Mutating a minibinder against an M15 family metallopeptidase

The target is an M15 family metallopeptidase from Bacillales.

Target sequence: SFIRLAHSCLDLEVRLTSGYRSAKEQNAVYAQGRSEPGRVVTNAKAGQSYHNYGLAVDFVIIHNNKADYDLNTDRNRNDIPDWQELGELGKALGFEWGGDWNSFPDYPHLQMDFGLSIRQLVAGKRPDEEETAPLADALKPLLD

Starting binder sequence: MSLEELFKKTRAKSNSVTKGRILIAWIILKKAEREGSVNDEAYAFFKLLLMLMVAMNPGNKMIAELARRLDEDLEKIRKKQNQ

This is the structural model for those sequences.
């Protein structure tokens, strides 16, 4: 319902851009700005991102069928930047929002850790299926 | 205390999830005030947000009072809208 609520409550068009990422995909993203050209976009190697466990999703604001990454845009003219509103909508739905991170903010990023650290996930721990079921149901319309 | 002051103070003292719920409820209310109406989905979500912020923060009188005042204002708009 994130995409639908963004539209109905905030007058914003949003699309999901990334969900699960394999270890190979994560290492490719990590290489940007290091062994490959471009801006550094993650400090996480394979296994070190909640994306690698299906516990994170990225979104982007769409304007005129194009992605809009301007952090200051306020298209619904409510004096709160659109990206801030979407991060707060994610939080209202129970997500942790990467835009709140101090040392490496990640404004497109929403995650839910279910009380598990990266170290625990590397060790093979996973959220209980019962714990994740209400979240999975809430996210189905957003992913479809 | 004004509703805006209560909103700001309550939100500042709340955890991350509750901060989000308070802000989105506020945005829905302010949009409804500007437009004189609220759509069914935003209304339903607003009511859910208020319920969750109170239920997940039992005994918090500031959250309960904020929820009550937000609800009162949106309901006035909704009732007028349906006349």
């Amino acid at each position: 319902s994130f995409i639908r609520l963004a539209h109905s409550c905030l007058d914003l068009e949003v699309r999901l851009t990334s969900g699960y990422r394999s270890a190979k995909e994560q290492n490719a993203v990590y290489a940007q700005g290091r062994s490959e050209p471009g801006r550094v976009v993650t400090n996480a190697k394979a296994g070190q991102s909640y994306h690698n466990y299906g516990l994170a999703v990225d979104f982007v604001i769409i304007h005129n069928n194009k992605a809009d990454y301007d952090l200051n845009t306020d298209r619904n003219r409510n004096d709160i930047p659109d990206w801030q509103e979407l991060g707060e909508l994610g939080k209202a739905l129970g997500f942790e929002w990467g835009g709140d991170w101090n040392s490496f903010p990640d404004y497109p990023h929403l995650q839910m850790d279910f009380g598990l650290s990266i170290r625990q996930l590397v060790a093979g721990k996973r959220p209980d299926e019962e714990e994740t079921a209400p979240l999975a149901d809430a996210l189905k319309p957003l992913l479809d | 205390m004004s509703l805006e002051e209560l909103f700001k103070k309550t939100r500042a003292k709340s955890n991350s999830v509750t901060k989000g719920r308070i802000l989105i409820a506020w945005i829905i209310l302010k949009k409804a005030e500007r437009e004189g109406s609220v759509n069914d989905e935003a209304y339903a979500f607003f009511k859910l947000l208020l319920m969750l912020m109170v239920a997940m923060n039992p005994g918090n009188k500031m959250i309960a009072e904020l929820a009550r005042r937000l609800d009162e204002d949106l309901e006035k708009i909704r009732k007028k809208q349906n006349q």

Every structure described here, and every gain, loss or lack of change in binding, is a computed estimate rather than a measurement.

1. Q: What do G20A in the binder's helix 2 and V54E in helix 3 do together? A: Predicted binding is improved, and this becomes the working design. G20 only grazes the target's E88, K91 and A92, whereas alanine's methyl group nestles against all three. Position 54 makes no lasting contact, and binder R11 loses its salt bridge to target E88. Better filling at position 20 is a plausible cause, though neither mutation is tested alone.

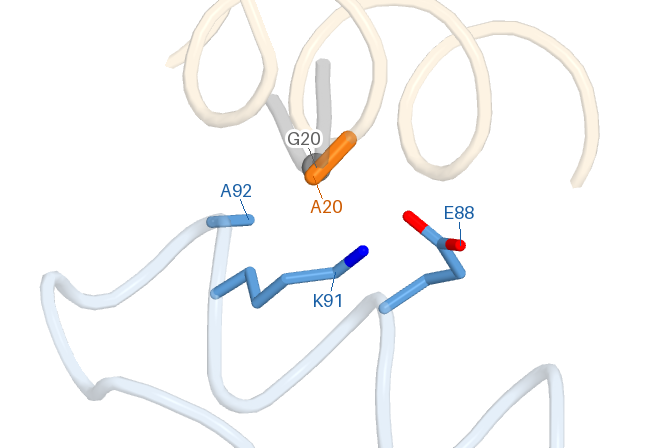
G20A beside target E88, K91 and A92, with the old side chain gray, the new one orange and target residues blue. Here and below, any dashes link polar atoms that lie close in one sampled model; the text goes by what most predictions agree on, which may be fewer bonds.

2. Q: How does the working design respond to L23V in helix 2 and E41Y in helix 3? A: Predicted affinity decreases sharply, so both are discarded. The shorter valine still reaches target E88 but loses I80. Tyrosine lies against target R4 and S8, yet gives up glutamate's salt bridge to R4, hydrogen bond to S8 and contact with L5. Either mutation could be responsible.

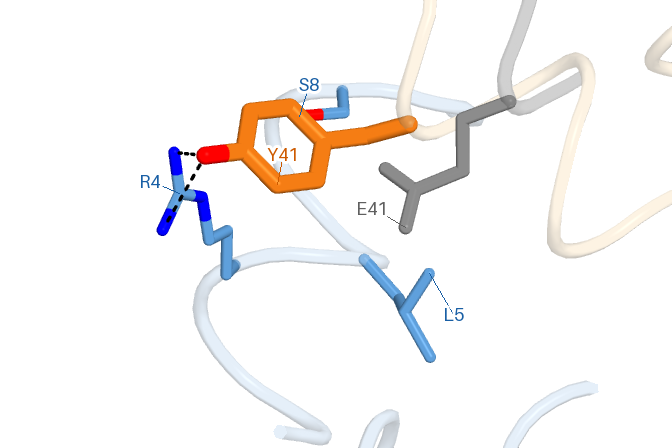
E41Y with target R4, L5 and S8.

3. Q: What about two arginines, V17R in helix 2 and M56R in helix 3? A: The pair is predicted to boost binding and joins the working design. V17 only brushes target K91, while the longer arginine reaches G94 and hydrogen-bonds to its backbone. Position 56 has no stable target contact before or after. This step cannot divide the credit between them.

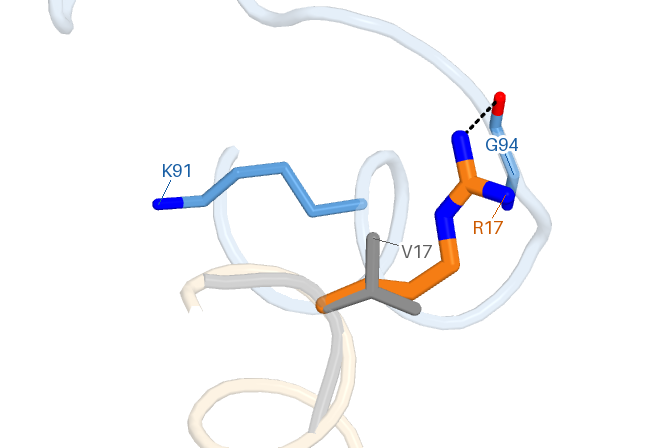
V17R with target K91 and G94.

4. Q: What happens with R17Y and R21H, both in helix 2? A: Predicted binding is reduced, and neither is kept. Tyrosine rests against target K91 and G94, trading the backbone hydrogen bond at G94 for one at F95. Histidine still touches target A92 but, perhaps because it is shorter, loses arginine's hydrogen bond to that backbone.

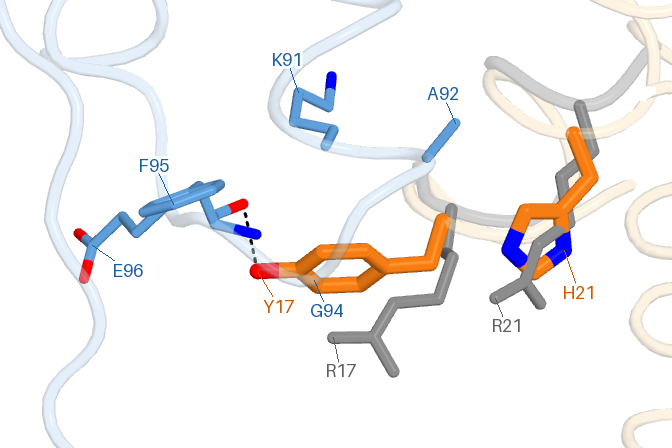
R17Y and R21H near target K91, A92, G94 and F95.

5. Q: What follows from K9N in helix 1 and E41D in helix 3? A: Predicted binding is essentially unchanged, so the working design stands. Position 9 stays out of contact. Aspartate keeps the salt bridge to target R4, though it loses the L5 contact and the S8 hydrogen bond. Set beside step 2, this suggests that charge matters more than reach at position 41.

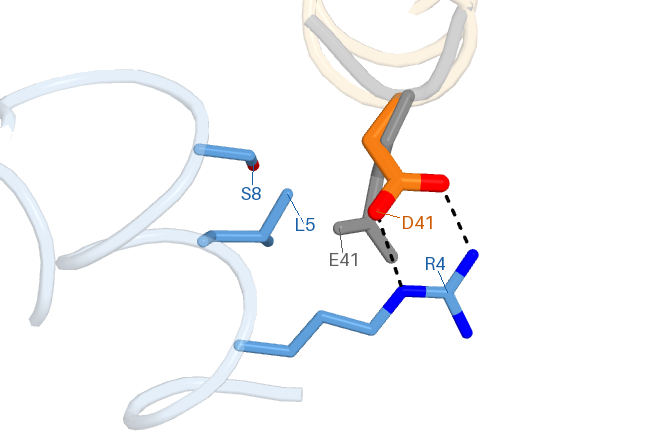
E41D with target R4, L5 and S8.

6. Q: What does the charge reversal E33K in helix 2 do? A: Predicted affinity stays about level, and the mutation is not adopted. Neither side chain engages the target, which probably explains the indifference.

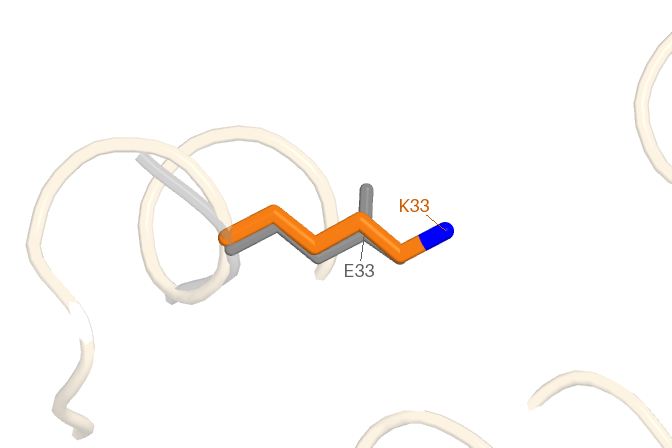
E33K, with no target residue close enough to be drawn.

7. Q: And L48E, which puts an acid in helix 3? A: It is predicted to stabilize the complex and enters the working design. Neither leucine nor glutamate holds a lasting contact with the target, so the contacts do not explain the gain.

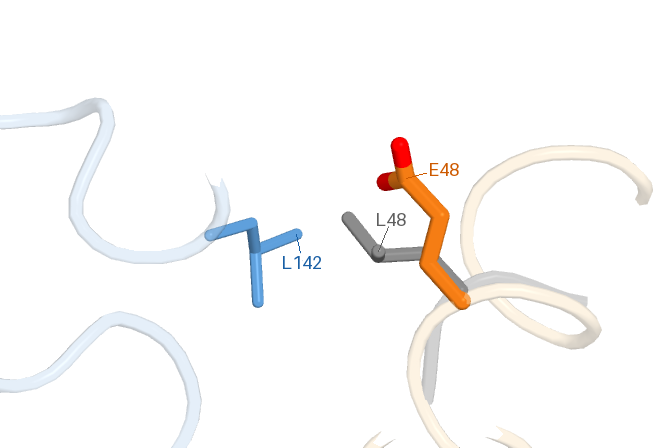
L48E with target L142.

8. Q: How do R21A in helix 2 and A42D in helix 3 fare? A: They are predicted to diminish binding greatly and are dropped. A21 loses the backbone hydrogen bond to target A92 and hardly reaches it. D42 gains a hydrogen bond to target S8, but sets a charge against C9, where a methyl group may fit more comfortably. Binder R17 also lets go of target G94. The blame cannot be assigned to one mutation.

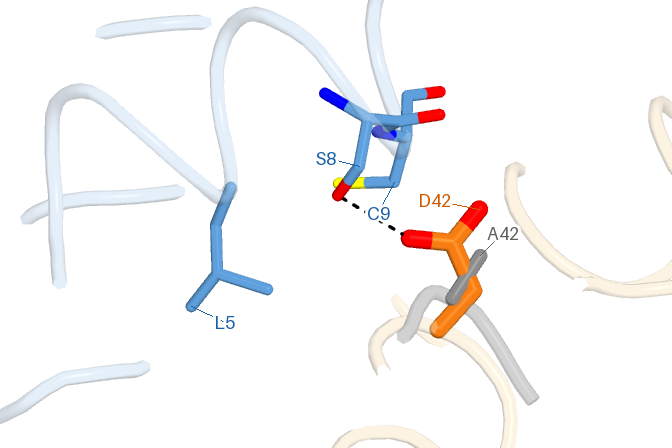
A42D with target L5, S8 and C9.

9. Q: What is the effect of L23P in helix 2? A: Predicted affinity decreases steeply, and L23 stays. Proline loses target I80 and scarcely meets E88. Lacking a backbone NH, it may also distort the helix, which would fit binder R17 losing target G94 and binder A20 losing target E88. A regained salt bridge from binder R11 to E88 does not make up for this.

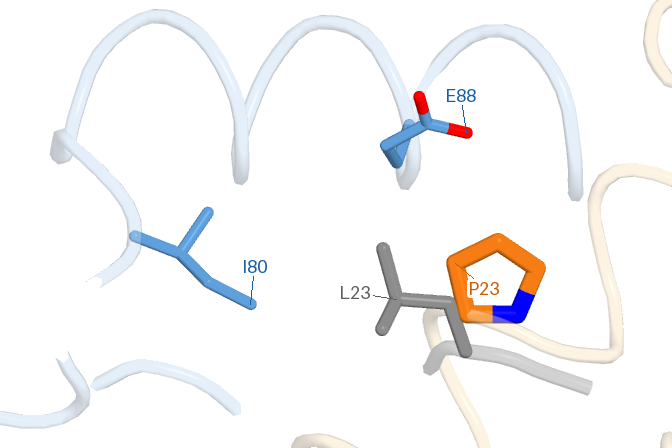
L23P with target I80 and E88.

10. Q: What if helix 3 takes E48V? A: Predicted binding is reduced, so E48 remains. Valine adds a contact with target L142, which shows that an extra contact need not help. Since glutamate outperforms both leucine and valine, this position may prefer a polar or acidic side chain.

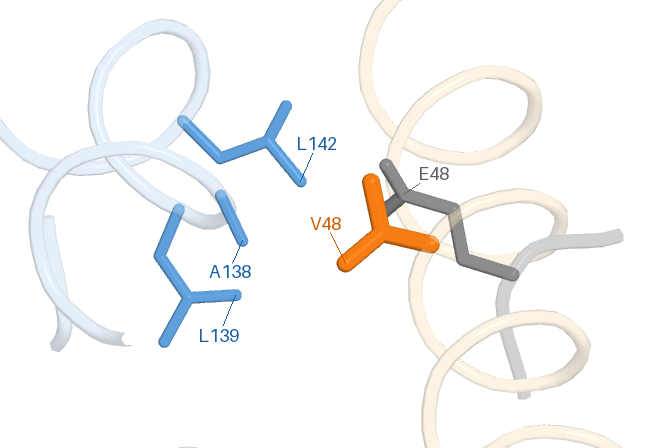
E48V with target A138, L139 and L142.

11. Q: What comes of K31F in helix 2 and A42M in helix 3? A: The pair is predicted to destabilize the complex severely and is set aside. Phenylalanine forfeits lysine's salt bridge to target D11 and finds no replacement. Methionine touches target C9 as alanine does, but its bulk may shift the binder: N39 loses its hydrogen bond to the target's S8 backbone, and I27 leaves target E85. Either mutation may contribute.

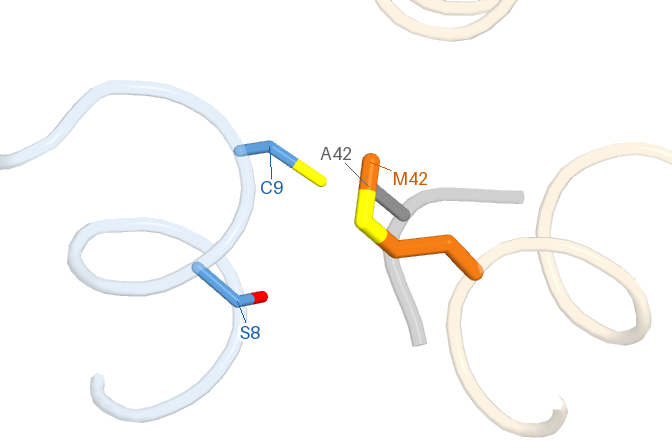
A42M with target S8 and C9.

12. Q: What do R17V in helix 2 and F46L in helix 3 bring? A: Predicted binding is about the same, and the working design is retained. Valine gives up target G94 and only skims K91, while position 46 makes no lasting contact either way. The G94 hydrogen bond therefore looks dispensable, which cautions against crediting it for step 3.

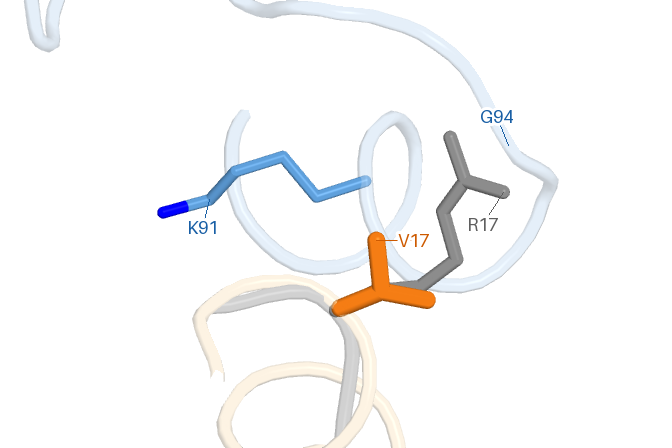
R17V with target K91 and G94.

13. Q: How do the helix 2 neighbors L23N and I24Y perform? A: Predicted affinity decreases greatly, and both are rejected. Polar asparagine loses target I80 and most of its contact with E88. Tyrosine adds target C9 and L10 to isoleucine's E88 and L89, but binder R21 loses its hydrogen bond to target A92 and binder I27 leaves target E85. Crowding at position 24, lost packing at 23, or both could be the cause.

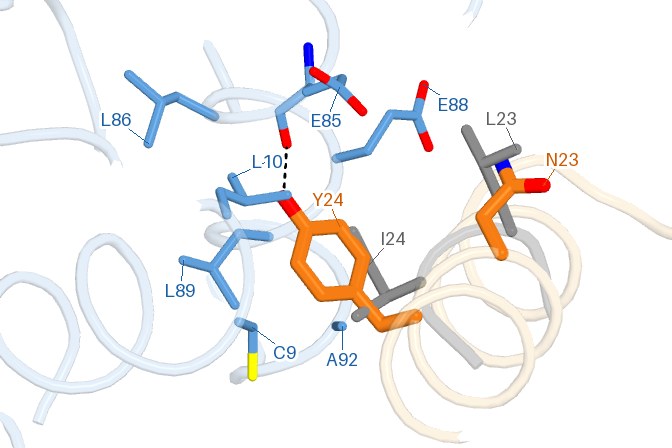
L23N and I24Y near target C9, L10, E88 and L89.

14. Q: What does adding a hydroxyl through F45Y in helix 3 do? A: Predicted binding is effectively unchanged, so F45 is kept. Tyrosine preserves the contacts with target L5, L89 and L93 and adds C9. This hydrophobic patch appears to accept either ring.

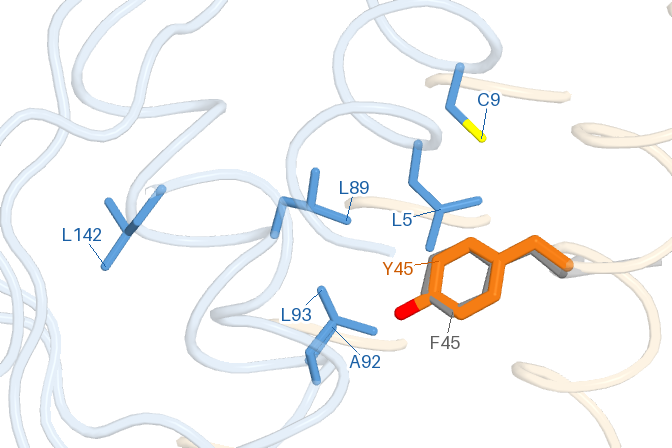
F45Y with target L5, C9, L89 and L93.

15. Q: What does R17Y do on its own? A: Predicted affinity holds roughly steady, and R17 stays. Tyrosine lies along target K91 and G94 without arginine's backbone hydrogen bond. This points to R21H as the likelier source of the loss in step 4.

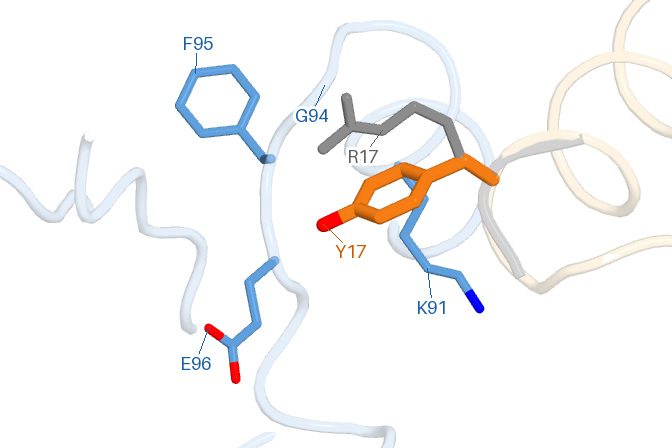
R17Y with target K91, G94, F95 and E96.

16. Q: What results from K31R in helix 2 and L52F in helix 3? A: Predicted binding is much as before, and neither is adopted. Arginine exchanges the salt bridge to target D11 for a hydrogen bond to the target's S8 backbone, and binder E35 no longer sits near the like-charged D11. These shifts may offset each other. Position 52 has no persistent contact.

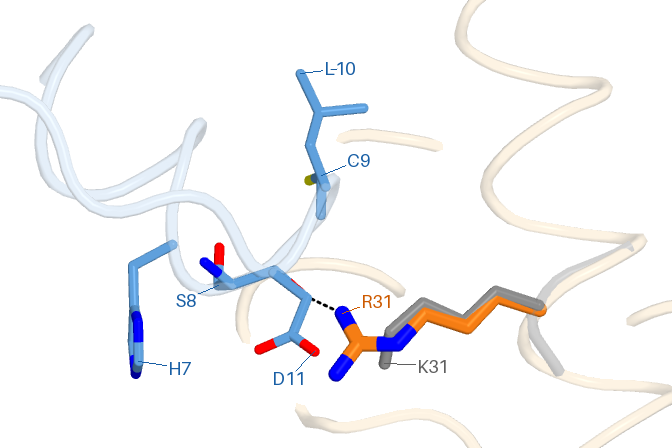
K31R with target S8 and D11.

The best design is the working design from step 7. It carries V17R, G20A, L48E, V54E and M56R, and its predicted binding is greatly improved over the start, with a confidently modelled interface.

Final binder sequence: MSLEELFKKTRAKSNSRTKARILIAWIILKKAEREGSVNDEAYAFFKELLMLMEARNPGNKMIAELARRLDEDLEKIRKKQNQ

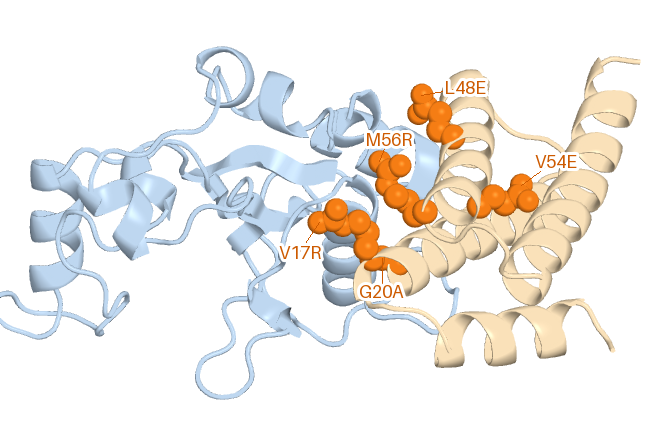
The whole final complex, with the target pale blue, the binder pale orange and side chains that differ from the start as orange spheres.

What does this target want from a binder? The predictions favor a nonpolar face built from helices 2 and 3. Binder A20 fits against target E88, K91 and A92, while L23, I24, I27 and I28 cover target I80, E85, E88, L89 and C9. Binder A42 sits by target C9, and an aromatic ring at position 45 covers target L5, L89 and L93.

Around that face, the predictions favor arginine at binder position 21 for the target's A92 backbone, an acid at 41 for target R4, and lysine or arginine at 31 near target D11 and S8. Position 17 appears tolerant. Glutamate is preferred to leucine or valine at 48, despite making no lasting contact.

The predictions argue most directly against proline at position 23. They also discourage valine or asparagine there, shortening R21, an aromatic ring at 24, 31 or 41, and charge or bulk at 42, although all of that evidence comes from paired mutations.